The target is an HxlR-type helix-turn-helix protein from candidate division MSBL1, and the sequence used may cover only one domain. The site combines the N-terminal helix and the loop after it, a hydrophobic patch near the C-terminus, and a helical face rich in lysine and arginine.

Target sequence: MNEDKVVSAMDNLLCRKWTLRLLMNLQANSPRRFNEISNDLSGISSKTLSKRLKTLKAKSIIKRKSYSEIPPRVEYSLTEKGEKLIKSFDDVMKWAENWM

The binder is an antibody Fv with a heavy chain (HC) and a light chain (LC). Starting sequences: VH: EVQLQQSGPELVQPGASVKISCKTSGYPFLMLLMHWVKQSHGKSLEWIGGILPIFGLSSYKQSFKDKATLTVDKSSSTAYMELNSLTSEDSAVYYCATNDMDYWGQGTLVTVSA VL: DILLTQSPAILSVSPGERVSFSCRASQSVEEELHWFQQRINGSPRLLIEYADELASGIPSRFSGSGSGTDFTLTINSVESEDIADYYCQQSQISPRTFGSGTKLEIK

This is the structural model for those sequences.
Amino acid sequence: MNEDKVVSAMDNLLCRKWTLRLLMNLQANSPRRFNEISNDLSGISSKTLSKRLKTLKAKSIIKRKSYSEIPPRVEYSLTEKGEKLIKSFDDVMKWAENWM
Amino acid sequence: EVQLQQSGPELVQPGASVKISCKTSGYPFLMLLMHWVKQSHGKSLEWIGGILPIFGLSSYKQSFKDKATLTVDKSSSTAYMELNSLTSEDSAVYYCATNDMDYWGQGTLVTVSA
Amino acid sequence: DILLTQSPAILSVSPGERVSFSCRASQSVEEELHWFQQRINGSPRLLIEYADELASGIPSRFSGSGSGTDFTLTINSVESEDIADYYCQQSQISPRTFGSGTKLEIK
Repeated sequence: MNEDKVVSAMDNLLCRKWTLRLLMNLQANSPRRFNEISNDLSGISSKTLSKRLKTLKAKSIIKRKSYSEIPPRVEYSLTEKGEKLIKSFDDVMKWAENWM
Repeated sequence: EVQLQQSGPELVQPGASVKISCKTSGYPFLMLLMHWVKQSHGKSLEWIGGILPIFGLSSYKQSFKDKATLTVDKSSSTAYMELNSLTSEDSAVYYCATNDMDYWGQGTLVTVSA
Repeated sequence: DILLTQSPAILSVSPGERVSFSCRASQSVEEELHWFQQRINGSPRLLIEYADELASGIPSRFSGSGSGTDFTLTINSVESEDIADYYCQQSQISPRTFGSGTKLEIK
């Protein structure tokens, strides 16, 4: 296992500020609109939130759905890949709770 | 409140090793990176490496791979950095920092005497 | 490794003046550029993260801007407590790197 690659990948995704909180928010409250996520993640800028959502969508961890309504409604939720990612992370967190 | 408390200053001879500690409190130590940074007198900051405590996995800037070793003690939420084969160029203040670098230790001065 | 070039090396201004610090990256770091303050004998203090997000507890007179390769830290009205060295840092590409720093002096 290449430790440098693993640590770098974690640093560039899950360890970036807001990313884990965003995924946990979607796990708990999905689906969510942009402004609802923004309000739940107090202190995040719209620019940063938009970038995090774009990155996660590009990696197929979340999905964006637009509804044909007036005014249009846009919602975000976890994909199956995203659900599995958070499930794996939940197991690590449960392990940590037993030893903390 | 997040706090990082580093071990005290070290005065060591060339060729020796030193191990610096960084005890954390109020921080989800296991799940997030801990960073180490070097600052030589009058110079800028230089990232040494980071460690992901839950797996004990570390990454280093290339120039530090043979100089520094990062470890953790999970039970005490303490990170360590060992510097080996010390020379005068290793004399510096060394910091630990949290994942987002929003909290820093107070720094540990290492002085390598001639 | 990404080189961050800060200019000027020294800024000397009077209290109340507006000052700007420049940081240029050798290649795009997108928005992954952060600013730190370091007072004499102090640890680095995070001021701005992700180019323009004010860190917790930092006065609103500090602001950041930029994207890609050119970034600016601004203090709208300098106070005597702002005497310090200022560093930029990028986190887009490992290893994380810091700029050479700009020293702020108050007349």

All structures and binding effects described here are computed, and none is measured. Numbering runs sequentially along each chain and follows no antibody scheme. Binder residues are marked HC or LC, and unmarked residues belong to the target.

At the start, the HC loops cover the hydrophobic patch and the N-terminal helix, while acidic LC residues face R16, K17, K47 and K51. Each mutant is compared with the baseline, meaning the best design so far.

The first mutant is LC D52N/S94D. LC D52 in CDR-L2 forms a salt bridge with K47, and LC S94 in CDR-L3 only grazes S8. The modelled interface deteriorates, so the starting design remains the baseline. The mutant cannot be placed reliably on the target. Neutralising the partner of K47 is a plausible cause, as is adding an acid beside the already acidic N-terminal helix, but the two effects cannot be separated.

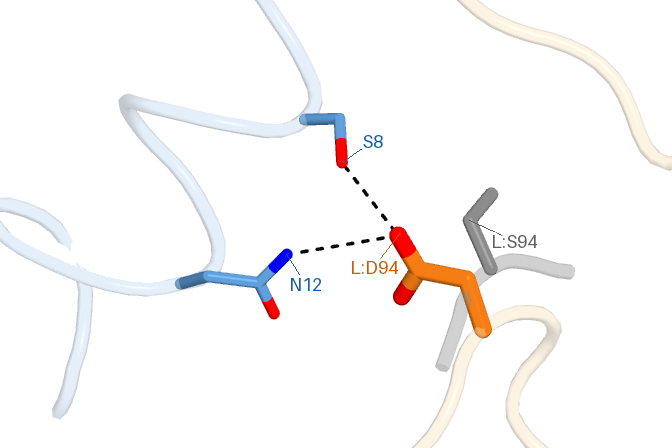
LC S94D beside target S8 and N12, with the old side chain in gray, the new one in orange and target residues in blue. Here and below, any dashes link polar atoms that lie close in one sampled model; a bond that most other predictions lack is treated as absent in the text.

HC N99V alters a CDR-H3 residue that lies against C15 and hydrogen-bonds to its backbone. Here too the modelled interface deteriorates, and the binding geometry is uncertain. Valine has no polar side-chain atoms, so the likely cost is the hydrogen bond to the target's loop.

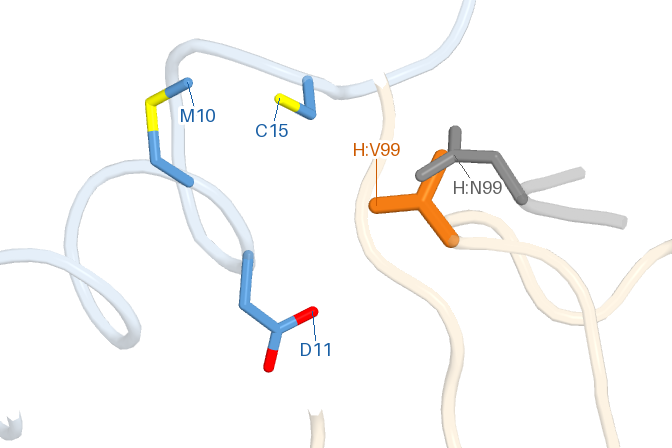
HC N99V with target M10, D11 and C15.

In CDR-H2, HC L52I changes the branching of a side chain that rests on M10. The modelled interface is essentially unchanged, and the baseline keeps leucine. Isoleucine holds on to M10 and also reaches V7, which suggests that either aliphatic shape serves this hydrophobic spot.

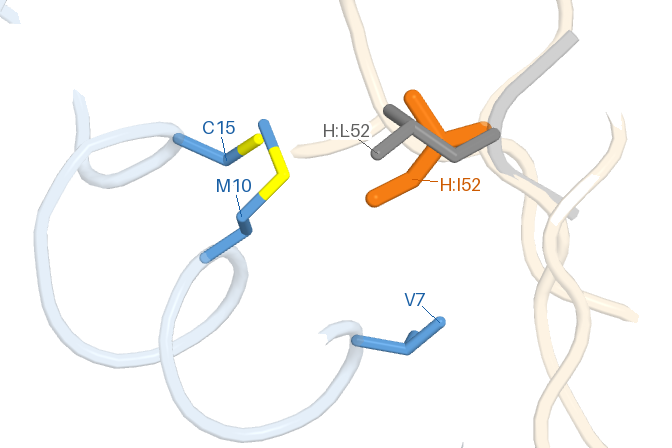
HC L52I near target V7, M10 and C15.

LC E31M replaces a CDR-L1 glutamate that is salt-bridged to K51. The modelled interface deteriorates and the replacement is dropped. There is no dependable placement from which to read new contacts. In this baseline, the charge pair may be worth more than anything a flexible methionine offers in exchange.

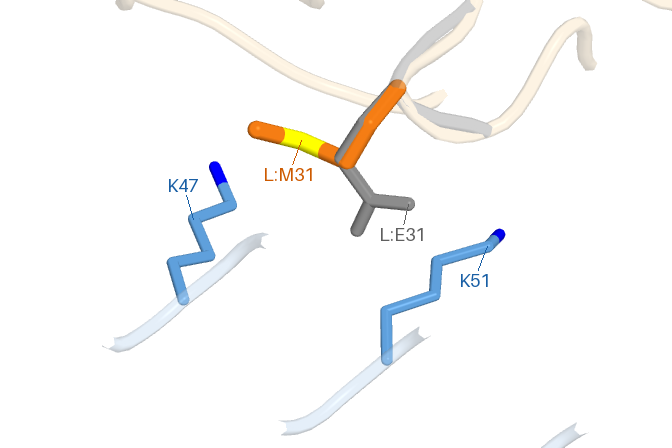
LC E31M laid onto the earlier design's pose, with target K47 and K51.

The next mutant combines HC L57F with LC Y50P. HC L57 in CDR-H2 lies across M1, E3 and V6, and LC Y50 in CDR-L2 leans on R52. With this pair the modelled interface improves, and both replacements enter the baseline. The phenylalanine meets the same residues as the leucine, the proline touches T48, and a salt bridge from HC K65 to D4 is lost. A broad ring may cover the start of the helix better, though this mutant alone cannot assign the credit.

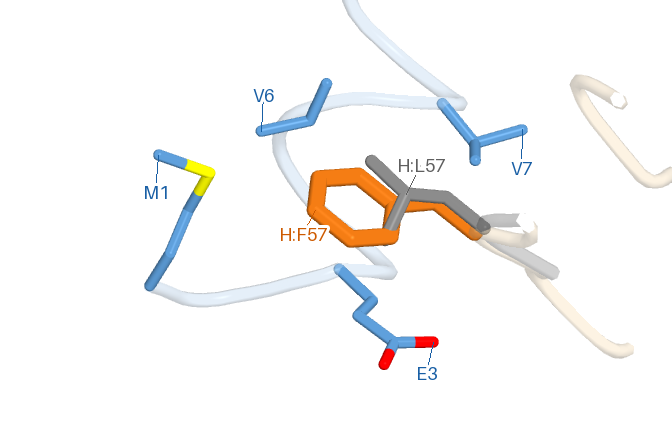
HC L57F against target M1, E3, V6 and V7.

HC F57L takes the ring back off M1, E3 and V6 while leaving LC P50 in place. The modelled interface deteriorates, and the complex is no longer predicted with confidence. Because only one position changes, this shows that the phenylalanine contributes in this background, probably through its larger packing surface. It stays in the baseline.

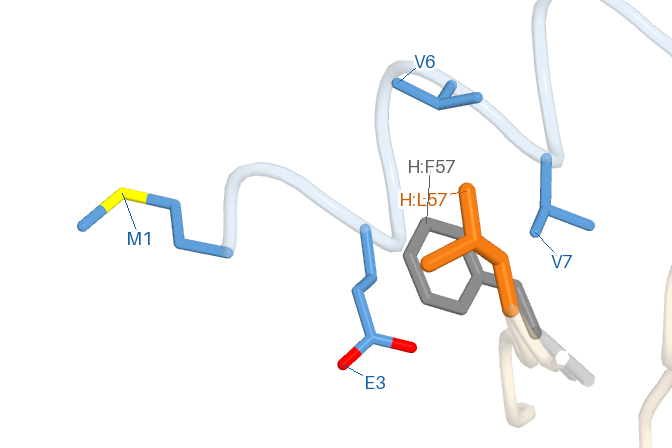
HC F57L with target M1, E3, V6 and V7.

Further along CDR-H2, HC S59N replaces a serine that hydrogen-bonds to D4 and sits against D4 and V7. The modelled interface holds about level, so serine is retained. Asparagine still touches both residues but makes its hydrogen bond to S8, apparently an even trade.

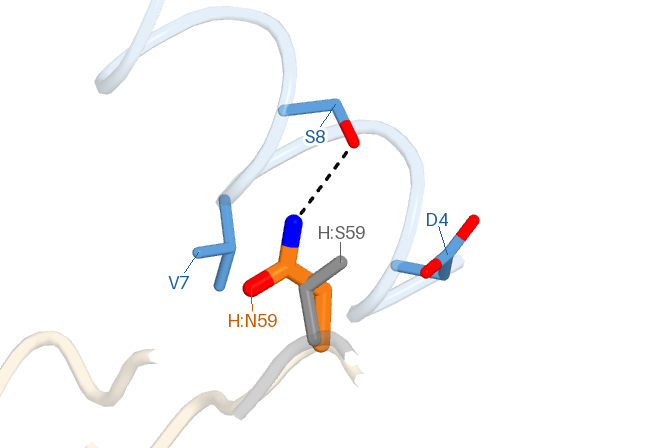
HC S59N beside target D4, V7 and S8.

HC S58E changes the neighbouring serine, whose backbone hydrogen-bonds to E3. The modelled interface deteriorates sharply, and the replacement is discarded. The resulting geometry is too uncertain to interpret. A backbone bond does not in itself require serine, so the more likely problem is a negative charge close to E3 and D4, perhaps with some crowding.

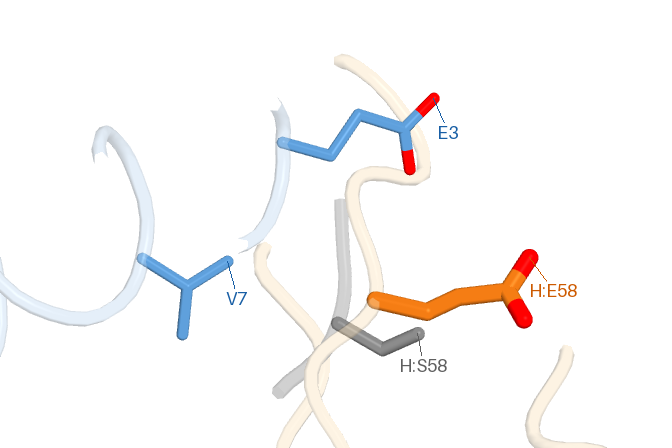
HC S58E near target E3 and V7.

LC S91D/R96K makes two replacements in CDR-L3. LC S91 hydrogen-bonds to R16 through both backbone and side chain, and LC R96 forms a salt bridge with D11. The modelled interface improves, and this mutant becomes the baseline. LC D91 keeps the backbone bond and forms a salt bridge with R16, LC K96 maintains the bridge to D11, and LC E32 gains contact with K51. Giving the arginine a charged partner in place of a hydroxyl is an attractive explanation, but the gain belongs to the pair.

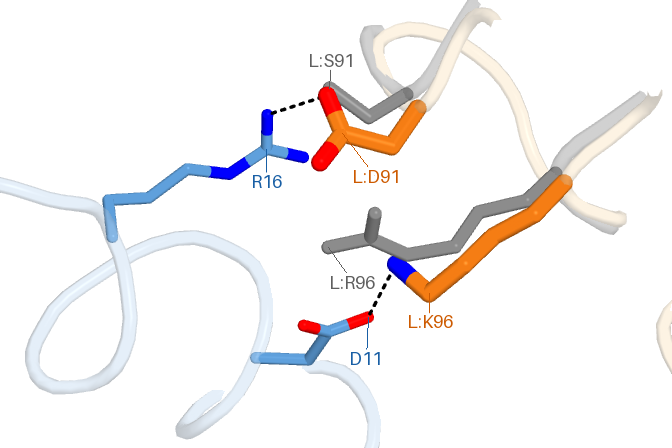
LC S91D/R96K with target D11 and R16.

HC S58D puts a shorter acid at the position whose backbone bonds to E3. Again the modelled interface deteriorates severely, with no trustworthy placement, and serine stays. That both acids fare so poorly points to repulsion from the acidic end of the helix. Without a neutral replacement for comparison, a need for small size also remains possible.

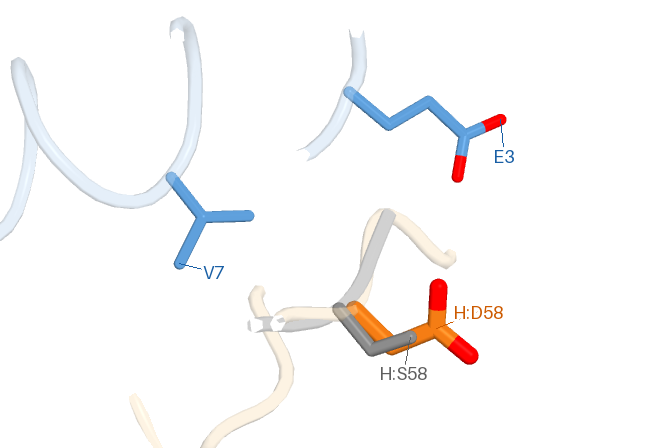
HC S58D near target E3 and V7.

In CDR-H3, HC D100Q replaces an aspartate that makes only marginal contact with C15 and K17 in the current baseline. The modelled interface improves, and the replacement is carried forward. Glutamine settles against K17, while elsewhere HC L52 gains contact with V7 and LC E53 with T48. The aspartate was not salt-bridged to K17, so a longer, neutral side chain probably gains packing along the lysine at little electrostatic cost.

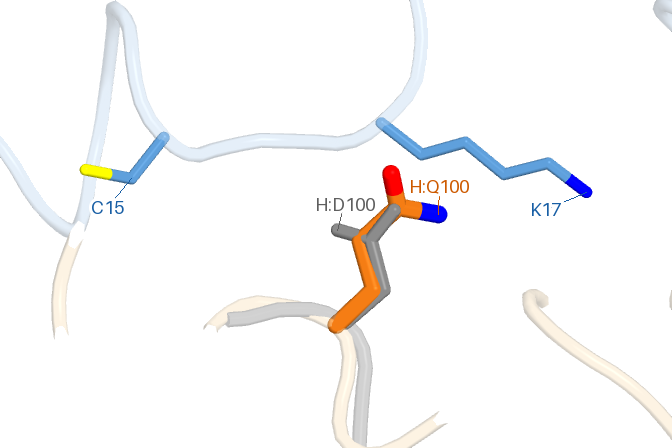
HC D100Q beside target C15 and K17.

LC E31L returns to CDR-L1, where the glutamate now rests against K47 and no longer bridges to K51. The modelled interface improves, and leucine joins the baseline. It contacts both K47 and K51, and LC E32 gains packing against R16. Lysines have long hydrocarbon stems, which plausibly suit a leucine. The contrast with LC E31M may reflect side-chain shape or the changed background: methionine displaced a salt bridge, whereas leucine has none to displace.

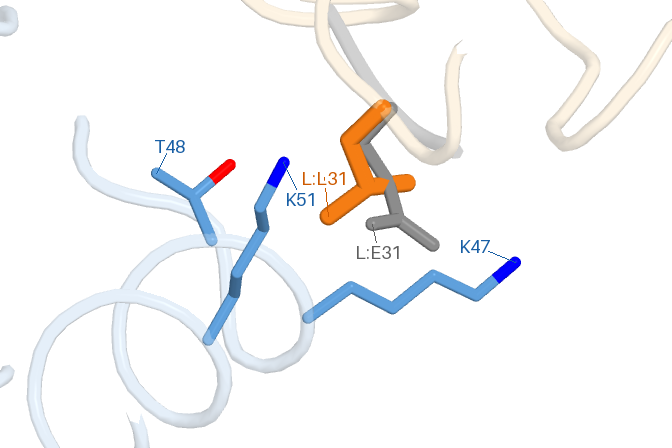
LC E31L with target K47, T48 and K51.

HC F57Y adds a hydroxyl to the ring, which at this stage touches E3 and V6. There is no appreciable change in the modelled interface, and phenylalanine is kept. Tyrosine makes the same contacts and also reaches M1. The ring seems to be the useful feature, with the hydroxyl merely tolerated.

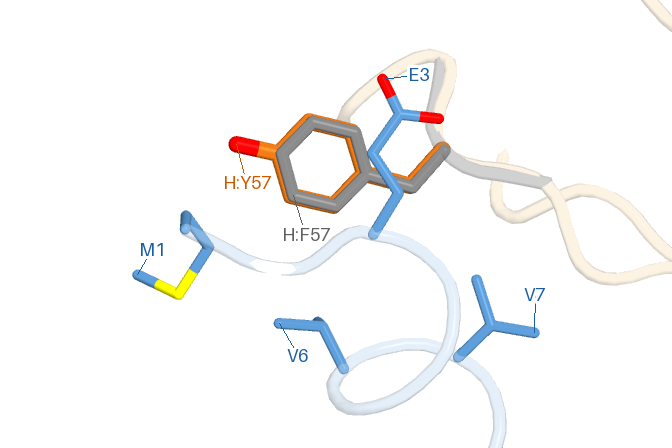
HC F57Y against target M1, E3, V6 and V7.

LC D91S/K96R restores the original CDR-L3, replacing the residues salt-bridged to R16 and D11 respectively. The modelled interface deteriorates, so the baseline stands. Arginine still pairs with D11, but serine holds R16 through its backbone alone. LC Q92 picks up hydrogen bonds to R16, yet HC L32 loses C15, HC L52 loses M10, and LC E32 loses a salt bridge to K51. The aspartate and lysine together may therefore help seat both chains.

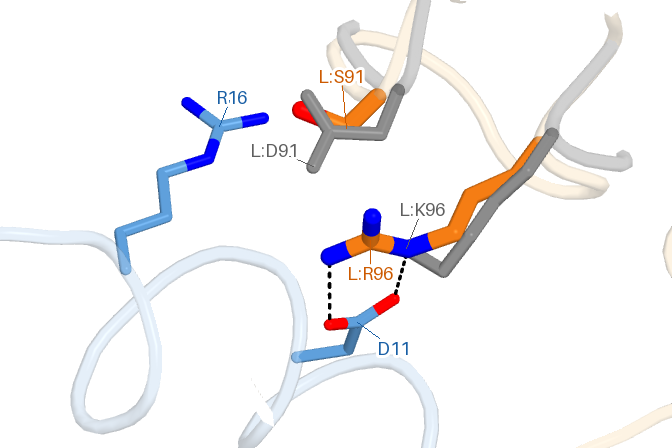
LC D91S/K96R with target D11 and R16.

Another mutant pairs HC S59R with LC D91Y. The serine touches V7 and hydrogen-bonds to D4, and the aspartate holds R16 by a salt bridge and a backbone bond. The modelled interface deteriorates, and neither replacement is adopted. Arginine lies along D4, V7 and S8, bridging to D4 and hydrogen-bonding to S8. Tyrosine keeps the backbone bond and rests on R16, and LC D52 regains its bridge to K47. Losing the charge pair with R16 may outweigh these additions, although the bulk of the new arginine could also be responsible.

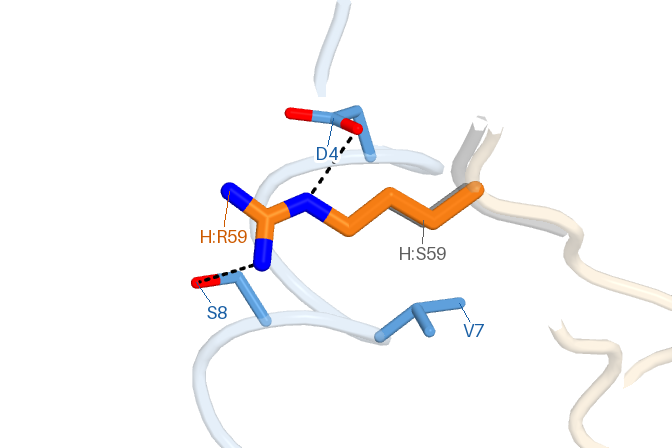
HC S59R beside target D4, V7 and S8.

The best design overall carries HC L57F/D100Q and LC E31L/Y50P/S91D/R96K. Its modelled interface improves greatly on the starting one and is predicted with confidence. Its sequences: VH: EVQLQQSGPELVQPGASVKISCKTSGYPFLMLLMHWVKQSHGKSLEWIGGILPIFGFSSYKQSFKDKATLTVDKSSSTAYMELNSLTSEDSAVYYCATNQMDYWGQGTLVTVSA VL: DILLTQSPAILSVSPGERVSFSCRASQSVELELHWFQQRINGSPRLLIEPADELASGIPSRFSGSGSGTDFTLTINSVESEDIADYYCQQDQISPKTFGSGTKLEIK

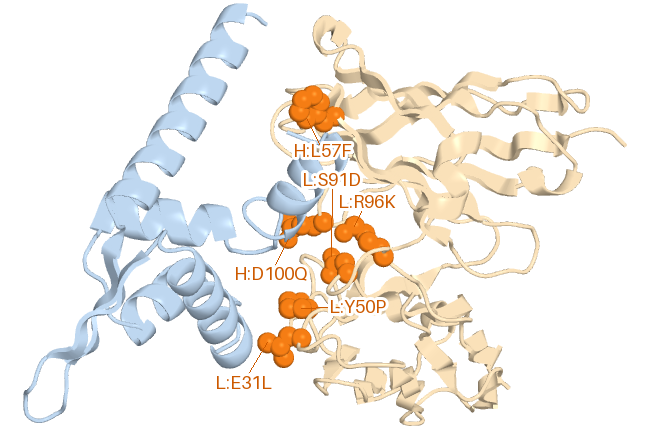
The whole final complex, with the target in pale blue, the binder in pale orange and the side chains that differ from the start as orange spheres.

Against this target, the predictions favor a largely hydrophobic HC surface beside a largely acidic LC surface. HC L30, M31 and I54 cover the C-terminal patch, and HC L32 and L33 meet C15, though none of these is varied here. Along the N-terminal helix, the preference is for an aromatic ring at HC 57, leucine or isoleucine at HC 52, and a small hydrogen-bonding residue at HC 59. At the following loop, it is for HC N99 bonded to the backbone of C15 and HC Q100 against K17.

On the LC side, the predictions favor LC D91 and K96 together, opposite R16 and D11. LC E30, E32 and E53 supply salt bridges to the target's basic residues, and in that setting leucine at LC 31 suits the stems of K47 and K51. LC P50 is carried along without evidence of a benefit of its own. The clearest thing to avoid is an acid at HC 58. The predictions also disfavor valine at HC 99, leucine in place of the HC 57 ring, and mutants that give up an existing LC side-chain charge paired with R16, K47 or K51.